Biochemist: The target is an SRPBCC domain-containing protein from Kineosporia.

Target sequence: MSGVRHHTFTVSRELDAPPETVFRVFAEDELRRIWFKLPGRGAQYSFDFRIGGEEHHESTFTQLDGPDEHVVNRGHWIDIVPQRRMVQHYGTAISGVRMWTALLTVELYELPEGNGTLLDWTEQVAFLNYRGDGGIDLQHLRGATGLRLNGLAKAVAAS

Starting minibinder sequence: SEEQIRQIEAQKAKVQRVIDALANFDPGSEDPEGEHLNLIYLLSNRVIDLEHLIETYIRDARAAQ

This is the structural model for those sequences.
Amino acid sequence: MSGVRHHTFTVSRELDAPPETVFRVFAEDELRRIWFKLPGRGAQYSFDFRIGGEEHHESTFTQLDGPDEHVVNRGHWIDIVPQRRMVQHYGTAISGVRMWTALLTVELYELPEGNGTLLDWTEQVAFLNYRGDGGIDLQHLRGATGLRLNGLAKAVAAS
Amino acid sequence: SEEQIRQIEAQKAKVQRVIDALANFDPGSEDPEGEHLNLIYLLSNRVIDLEHLIETYIRDARAAQ
Repeated sequence: MSGVRHHTFTVSRELDAPPETVFRVFAEDELRRIWFKLPGRGAQYSFDFRIGGEEHHESTFTQLDGPDEHVVNRGHWIDIVPQRRMVQHYGTAISGVRMWTALLTVELYELPEGNGTLLDWTEQVAFLNYRGDGGIDLQHLRGATGLRLNGLAKAVAAS
Repeated sequence: SEEQIRQIEAQKAKVQRVIDALANFDPGSEDPEGEHLNLIYLLSNRVIDLEHLIETYIRDARAAQ
């Protein structure tokens, strides 16, 4: 039994910077590398922040009690509206097995009290391979996203 | 028993606090090889797995009452 499992989740952050500053941490490679990091050894990144730009990220993740996992993310930008919206399609493979593919939508909204941004990170995910009913896979992905967004918030504060 | 359920829920709360702390942990720019981040991800996933297990135990314990 191996049906595809579909999920949508959103992780949100209120950031103490205007949308222009938040957008820059996606758009500028130096800033992007401050927060967009893969866990594991031998991490390699290729960023190409433009509509149609292809991105590639990989590393070797060490498990507690199993073989290492070679994680490969590949994606491309579908839509970029400066300071407002960024849309990417990406897929993740682990040790050659395609695990999920997702549509990522990042939206930036100016907060009413001046110099702040609400960032909404939404993923519409199709899990192609997963454990059990896929629930734990979703929870792990959502958890990892939260960790990455904590890093984004700090990169924003430092810029 | 009610006491066992209460103890399980107390442990779930402790697990949730660890998850929250991990979610707020800053990996920083000083982790050039990703080994620190690998450990953070391992801990986060382990805490998530334990939370799931605890929720299952709570559900099963209540069904057995």

Structural biologist: All structures and binding effects here are model predictions, and experiments might show something different.

Biochemist: The first candidate is S44N, in the binder's second helix. What does it do?

Structural biologist: Ser44 only grazes the target's Leu147. The mutation is expected to help, and it becomes the baseline. Asn44 rests against Leu147 and hydrogen-bonds to the target's Gly143 backbone, probably because the longer side chain reaches that helix more easily. The binder's Asp31 also gains a salt bridge to target Lys37.

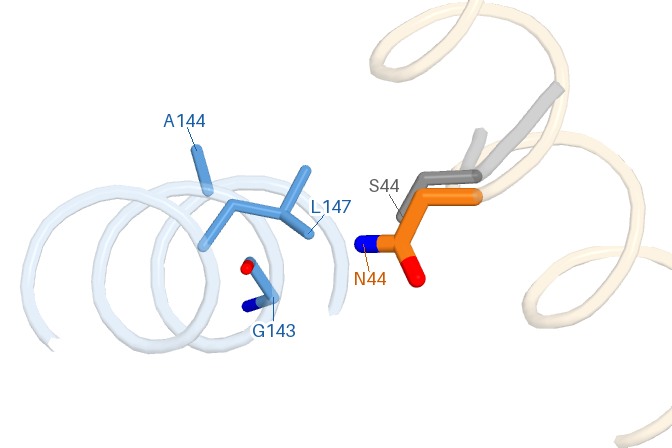
S44N beside target Gly143, Ala144 and Leu147, with the old side chain gray, the new one orange and target residues blue. These views use one predicted model apiece and draw its polar contacts as dashes; the text follows the consensus of the predictions, so the two can differ.

Biochemist: What about A21Q/E33N?

Structural biologist: Ala21, in the first helix, brushes target Leu64, while Glu33, in the second, lies against target Lys37. Together they give a predicted loss. The binder shifts, Gln21 finds no lasting partner, and Asn33 only skims target Gly40 and Arg41. Salt bridges from binder Arg17 to target Asp65 and from Asp31 to Lys37 disappear, as does Asn44's hydrogen bond. Removing an acid near a lysine may matter, but neither mutation can be blamed alone.

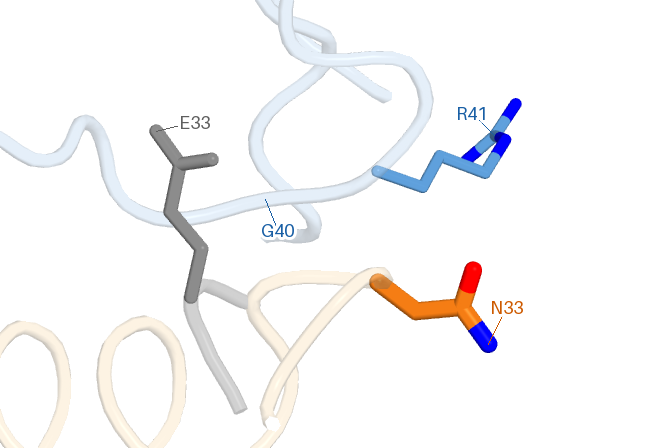
E33N near target Gly40 and Arg41, with the old binder laid onto the new pose.

Biochemist: And N38D, in the second helix?

Structural biologist: The binder's Asn38 nestles among target Pro39, Gly40, Phe61 and Thr62, hydrogen-bonding to the Thr62 backbone. Aspartate is expected to hurt. It touches Pro39 and bonds to the Gly40 backbone, but lets go of Phe61 and Thr62. Although similar in shape, it carries a charge and cannot donate a side-chain hydrogen bond, which may suit this niche poorly.

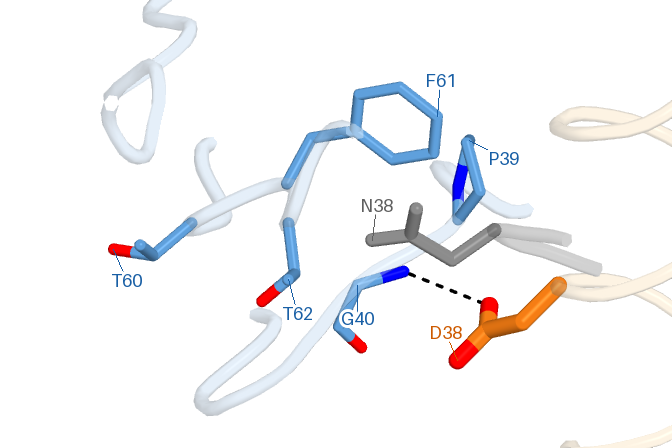
N38D with target Pro39, Gly40, Thr60, Phe61 and Thr62.

Biochemist: How does D49F fare, farther along that helix?

Structural biologist: Asp49 hydrogen-bonds to the target's His140. Replacing it brings a large predicted loss. Phe49 makes no sustained contact, and the salt bridges from binder Arg17 and Asp31 go too, despite a new bond from the binder's Ala23 backbone to target Lys154. The histidine seems to need a polar partner, which a phenyl ring cannot be.

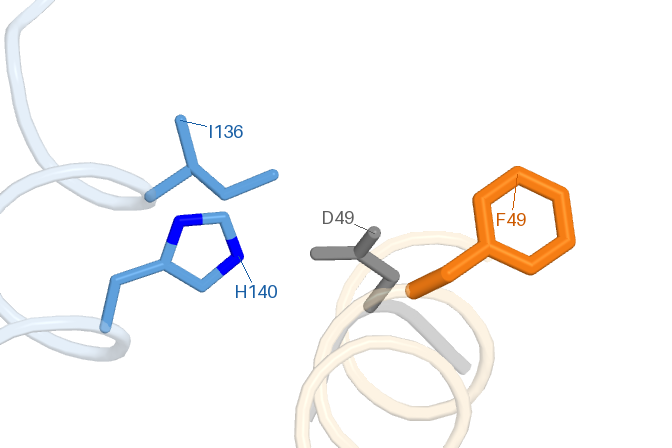
D49F with target Ile136 and His140.

Biochemist: What happens with V18G, in the first helix?

Structural biologist: Val18 sits against the target's Leu64, and glycine is expected to hurt. That contact vanishes, along with the bond from binder Asn44 to target Gly143. The likely costs are lost hydrophobic cover for the leucine and a floppier helix.

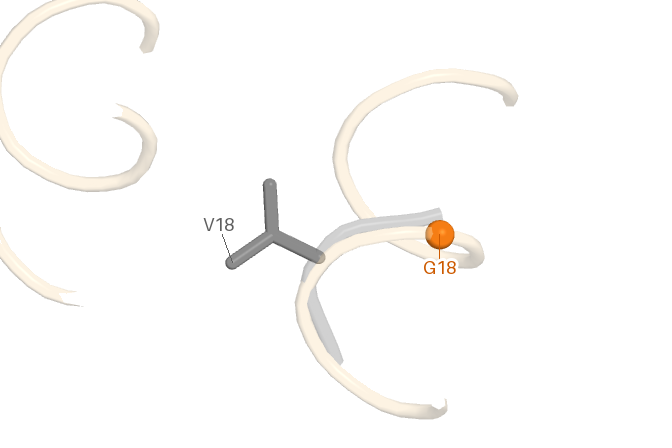
V18G, with the old binder laid onto the new pose and no target residue close enough to draw.

Biochemist: N38Q lengthens the amide that bonds to target Thr62. What follows?

Structural biologist: A predicted loss. Gln38 keeps that backbone bond and still meets target Gly40 and Phe61, but leaves Pro39. Binder Tyr41 gains a bond to the target's Ala144 backbone, while Arg17 and Asp31 lose their salt bridges. Perhaps the extra length fits only by disturbing the binder's seating.

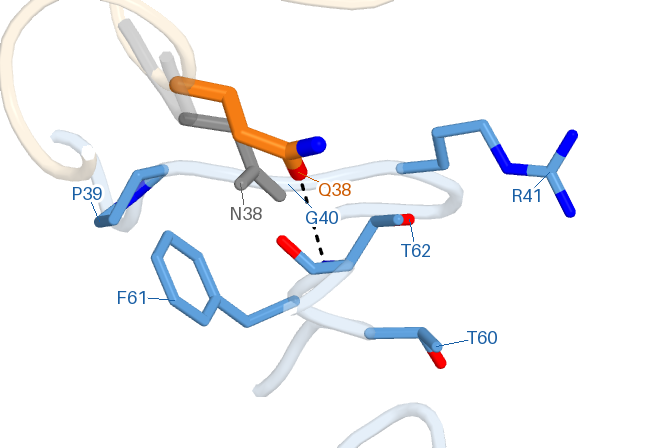
N38Q among target Pro39, Gly40, Arg41, Thr60, Phe61 and Thr62.

Biochemist: And N38Y at the same spot?

Structural biologist: Here a ring replaces the asparagine tucked between target Pro39 and Phe61. The predicted loss is large, and the binder can no longer be placed reliably, so I cannot describe new contacts. Tyrosine is probably too bulky for the space.

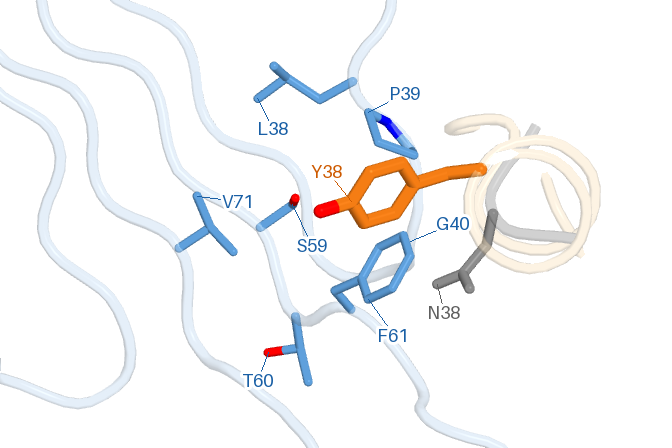
N38Y laid onto the baseline's pose, near target Leu38, Pro39, Gly40, Ser59, Thr60, Phe61 and Val71.

Biochemist: What does K12A do in the first helix?

Structural biologist: Lys12 has no regular contact with the target. The mutation is expected to help a great deal, and the baseline now carries it along with S44N. Ala12 doesn't reach the target either. Elsewhere, binder Asn38 adds hydrogen bonds to the target's Gly40 backbone and Thr62, and binder Leu39 meets target Leu64. Binder Asp31 and Glu33 release target Lys37, and Gly34 loses its backbone bond to Gly40. Alanine may steady the helix, but local contacts don't explain the gain.

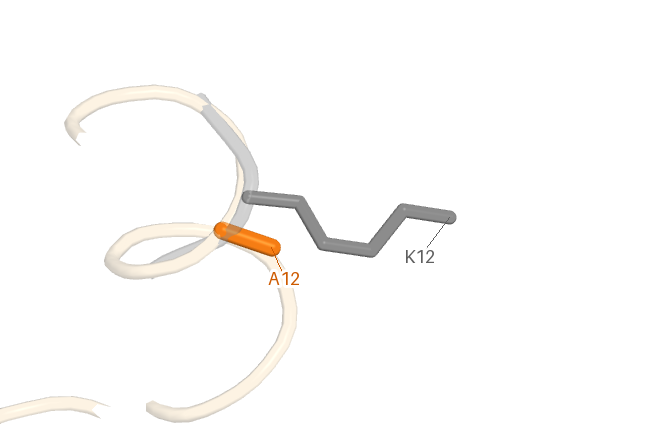
K12A, with no target residue near enough to draw.

Biochemist: What about A61E, near the binder's C-terminus?

Structural biologist: Ala61 stays clear of the target, and the predicted effect is neutral, so the baseline stands. Glu61 also finds no partner, so its charge presumably just faces solvent.

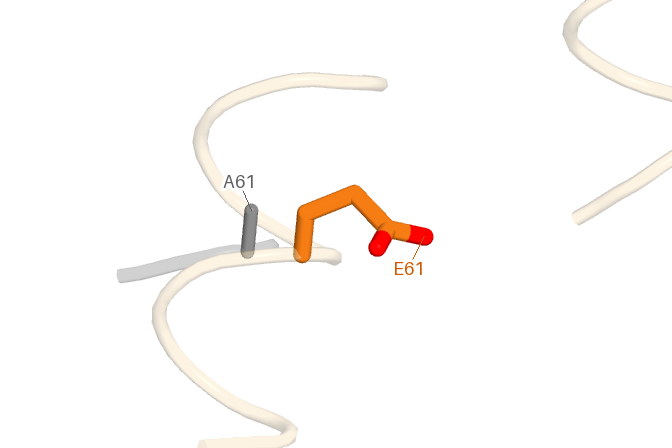
A61E, with no target residue within drawing range.

Biochemist: E30P falls in the loop between the binder's helices. How does it do?

Structural biologist: Glu30 has no lasting hold on the target. Proline is expected neither to help nor to hurt, and it isn't kept. It makes no contact either, and the loop apparently tolerates its rigidity.

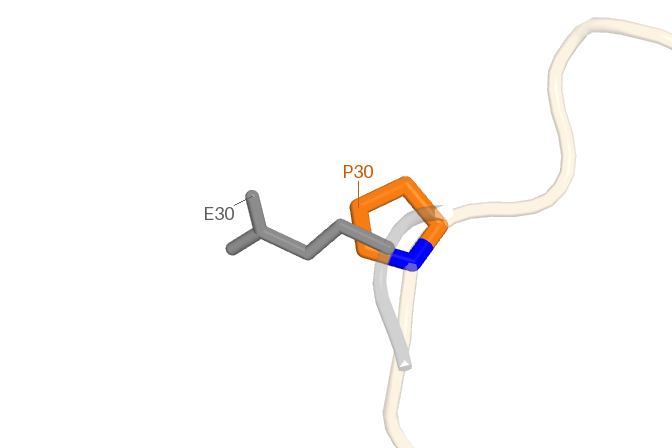
E30P, with no target residue close enough to show.

Biochemist: And R46L, in the second helix?

Structural biologist: In this baseline, Arg46 forms a salt bridge with target Asp65. The prediction is essentially unchanged, so arginine stays. Leu46 just brushes target Leu64. Binder Lys14 and Arg17 settle against that leucine, while Leu39 leaves it and Asn38 loses a bond to target Thr62. The bridge looks dispensable, perhaps because exposed ion pairs add little.

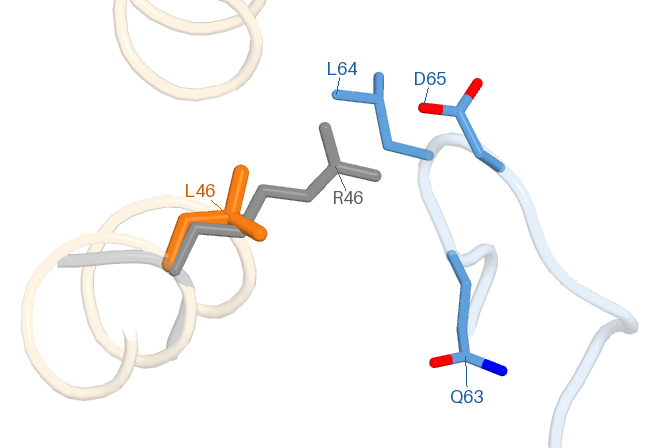
R46L beside target Gln63, Leu64 and Asp65.

Biochemist: What comes of Y41V in that helix?

Structural biologist: Tyr41 spans the target's Pro39, Phe61, Ala144 and Leu147. There is no clear predicted gain or loss, and the baseline keeps tyrosine. Val41 holds Pro39 and Phe61 but falls short of the other residues. Covering the nearer part of this hydrophobic patch may be enough.

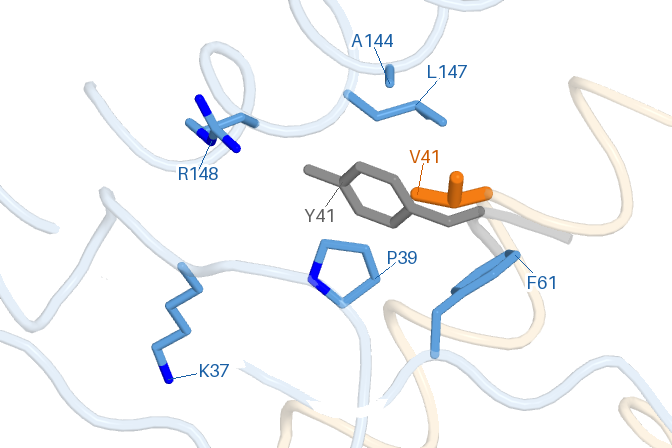
Y41V with target Lys37, Pro39, Phe61, Ala144, Leu147 and Arg148.

Biochemist: How about N38S?

Structural biologist: Asn38 now bonds to the target's Gly40 and Thr62 and leans on Phe61. Serine comes out level in the predictions and isn't adopted. It preserves those hydrogen bonds and the Phe61 contact, while binder Glu33 gains a salt bridge to target Lys37 and Asp31 bonds to the target's Gly42 backbone. A small, uncharged, polar side chain seems to be what fits.

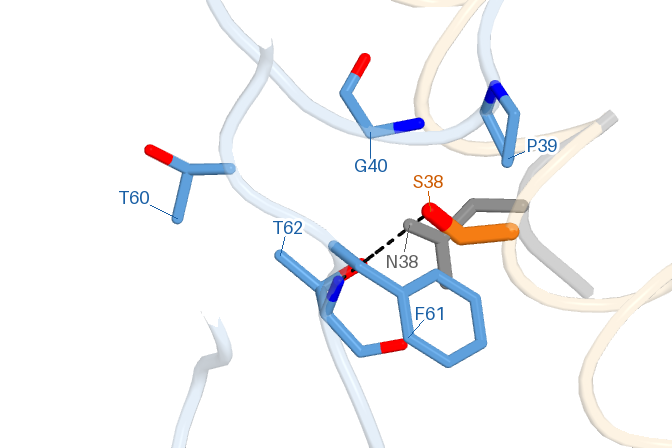
N38S with target Pro39, Gly40, Thr60, Phe61 and Thr62.

Biochemist: What does A21M/D31E do?

Structural biologist: Ala21 rests on target Leu64, and Asp31, in the binder's loop, currently has no stable partner. The pair is a predicted gain, and both mutations join the baseline. Met21 only grazes Leu64, but Glu31 lies along target Arg41 and bonds to the Gly42 backbone. Binder Lys14 and Arg17 meet Leu64, and Lys14 pairs with target Asp65, although some contacts from Asn38, Leu39 and Asn44 lapse. Glutamate's longer reach is a plausible reason, but its share can't be separated from methionine's.

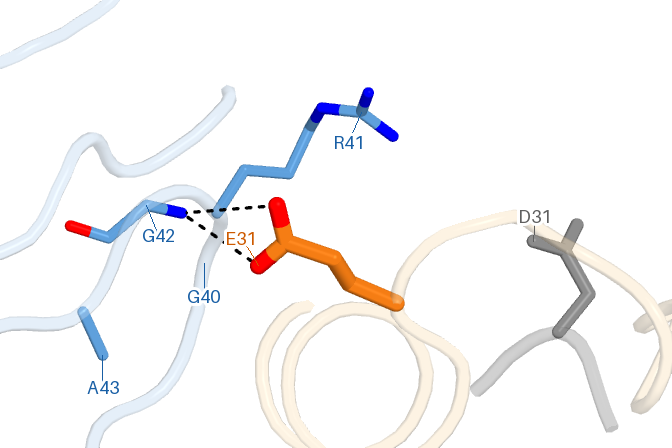
D31E near target Gly40, Arg41, Gly42 and Ala43, with the old binder laid onto the new pose.

Biochemist: And D49P?

Structural biologist: Asp49 touches target Ile136 as well as bonding to His140. Proline is expected to hurt. It merely skims target Gln139, while binder Ile48 leaves His140 and Lys14 loses its salt bridge. Like phenylalanine, it cannot replace aspartate's hydrogen bond, and it may also bend the helix.

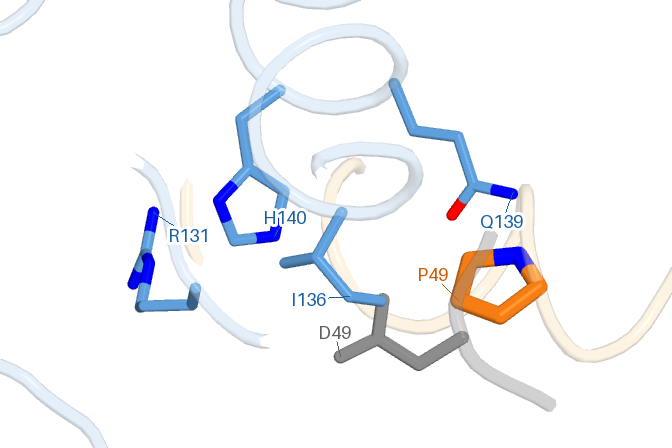
D49P with target Arg131, Ile136, Gln139 and His140.

Biochemist: N38L puts a hydrocarbon where asparagine bonds to the target's Gly40 and Thr62 backbones. What is the result?

Structural biologist: That is a predicted loss. Leu38 still touches target Phe61 and Thr62, but the hydrogen bonds are gone, and binder Leu42 leaves target Gln63. Since serine is tolerated and leucine is not, satisfying those backbone groups probably matters more than filling the space.

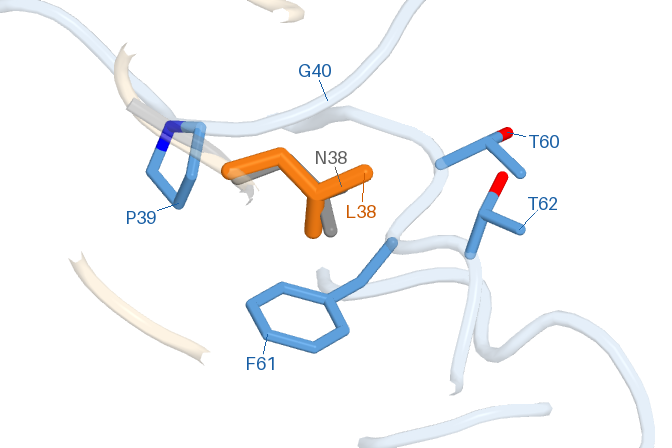
N38L with target Pro39, Gly40, Thr60, Phe61 and Thr62.

Biochemist: What about N44D?

Structural biologist: Asn44 now leans on target Leu147 without its earlier bond to Gly143. No real change is predicted, so asparagine remains. Asp44 makes the same contact, suggesting that at this position reach matters more than charge.

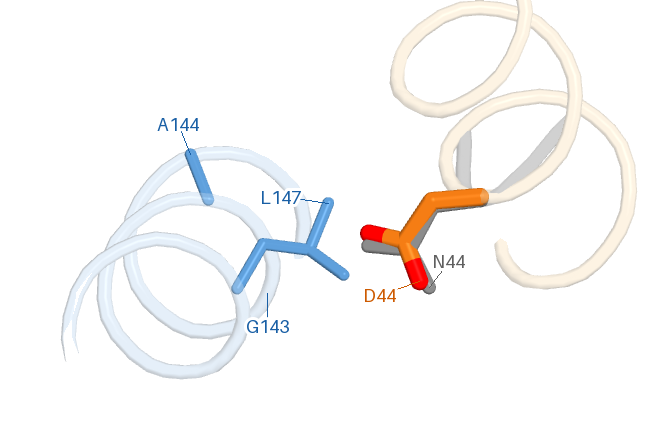
N44D beside target Gly143, Ala144 and Leu147.

Biochemist: And L37Y, early in the second helix?

Structural biologist: The binder's Leu37 lies across the target's Lys37, Leu38 and Pro39. The predicted outcome is a draw, leaving the baseline as it is. Tyr37 keeps Lys37 and Pro39 but not Leu38, while binder Leu42 meets target Leu64 and Asn44 regains its Gly143 bond. Either side chain appears able to cover this loop.

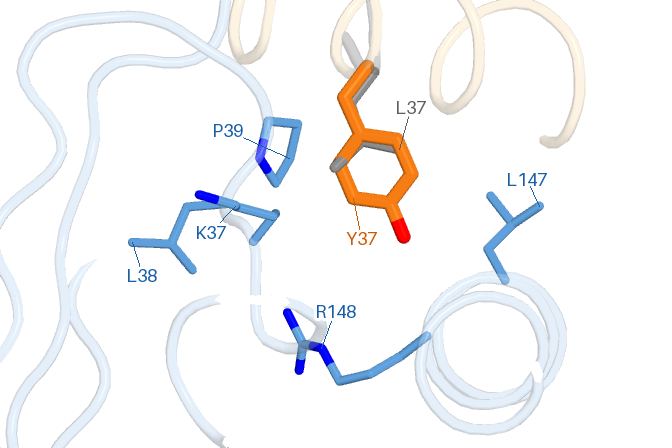
L37Y with target Lys37, Leu38, Pro39, Leu147 and Arg148.

Biochemist: Which design comes out best overall?

Structural biologist: The one carrying K12A/A21M/D31E/S44N, a large predicted gain over the start, with a confidently modelled interface.

Its sequence is: SEEQIRQIEAQAAKVQRVIDMLANFDPGSEEPEGEHLNLIYLLNNRVIDLEHLIETYIRDARAAQ

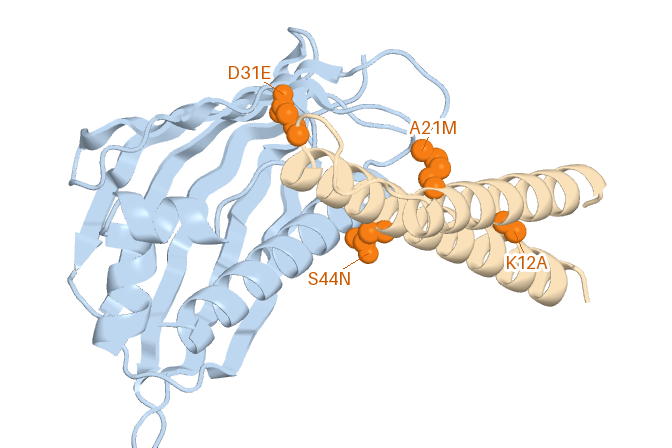
The final complex, with the target pale blue, the binder pale orange and side chains that differ from the start as orange spheres.

Biochemist: So what does this target want from a binder?

Structural biologist: The predictions favor a helix that combines hydrophobic cover with well-placed polar groups. Binder position 38 is especially selective, taking asparagine or serine to bond with the target's Gly40 and Thr62 backbones. Position 49 does best with aspartate facing target His140, beside the contacts from binder Asn45 and Ile48.

Nonpolar side chains at binder positions 37 and 41 cover target Pro39 and its neighbours, with some freedom in size. Binder Leu42 meets target Phe61, Ile40 meets Leu147, and Val18 covers Leu64. Position 44 favors asparagine, or equally aspartate, against Leu147.

Around the edges, the best design sets its Glu31, Glu33 and Glu35 near target Lys37 and Arg41, and its Lys14 and Arg17 near target Asp65, though such salt bridges come and go. Away from the interface, alanine is favored over lysine at binder position 12. The choices to avoid are aspartate, glutamine, leucine or tyrosine at 38, phenylalanine or proline at 49, and glycine at 18.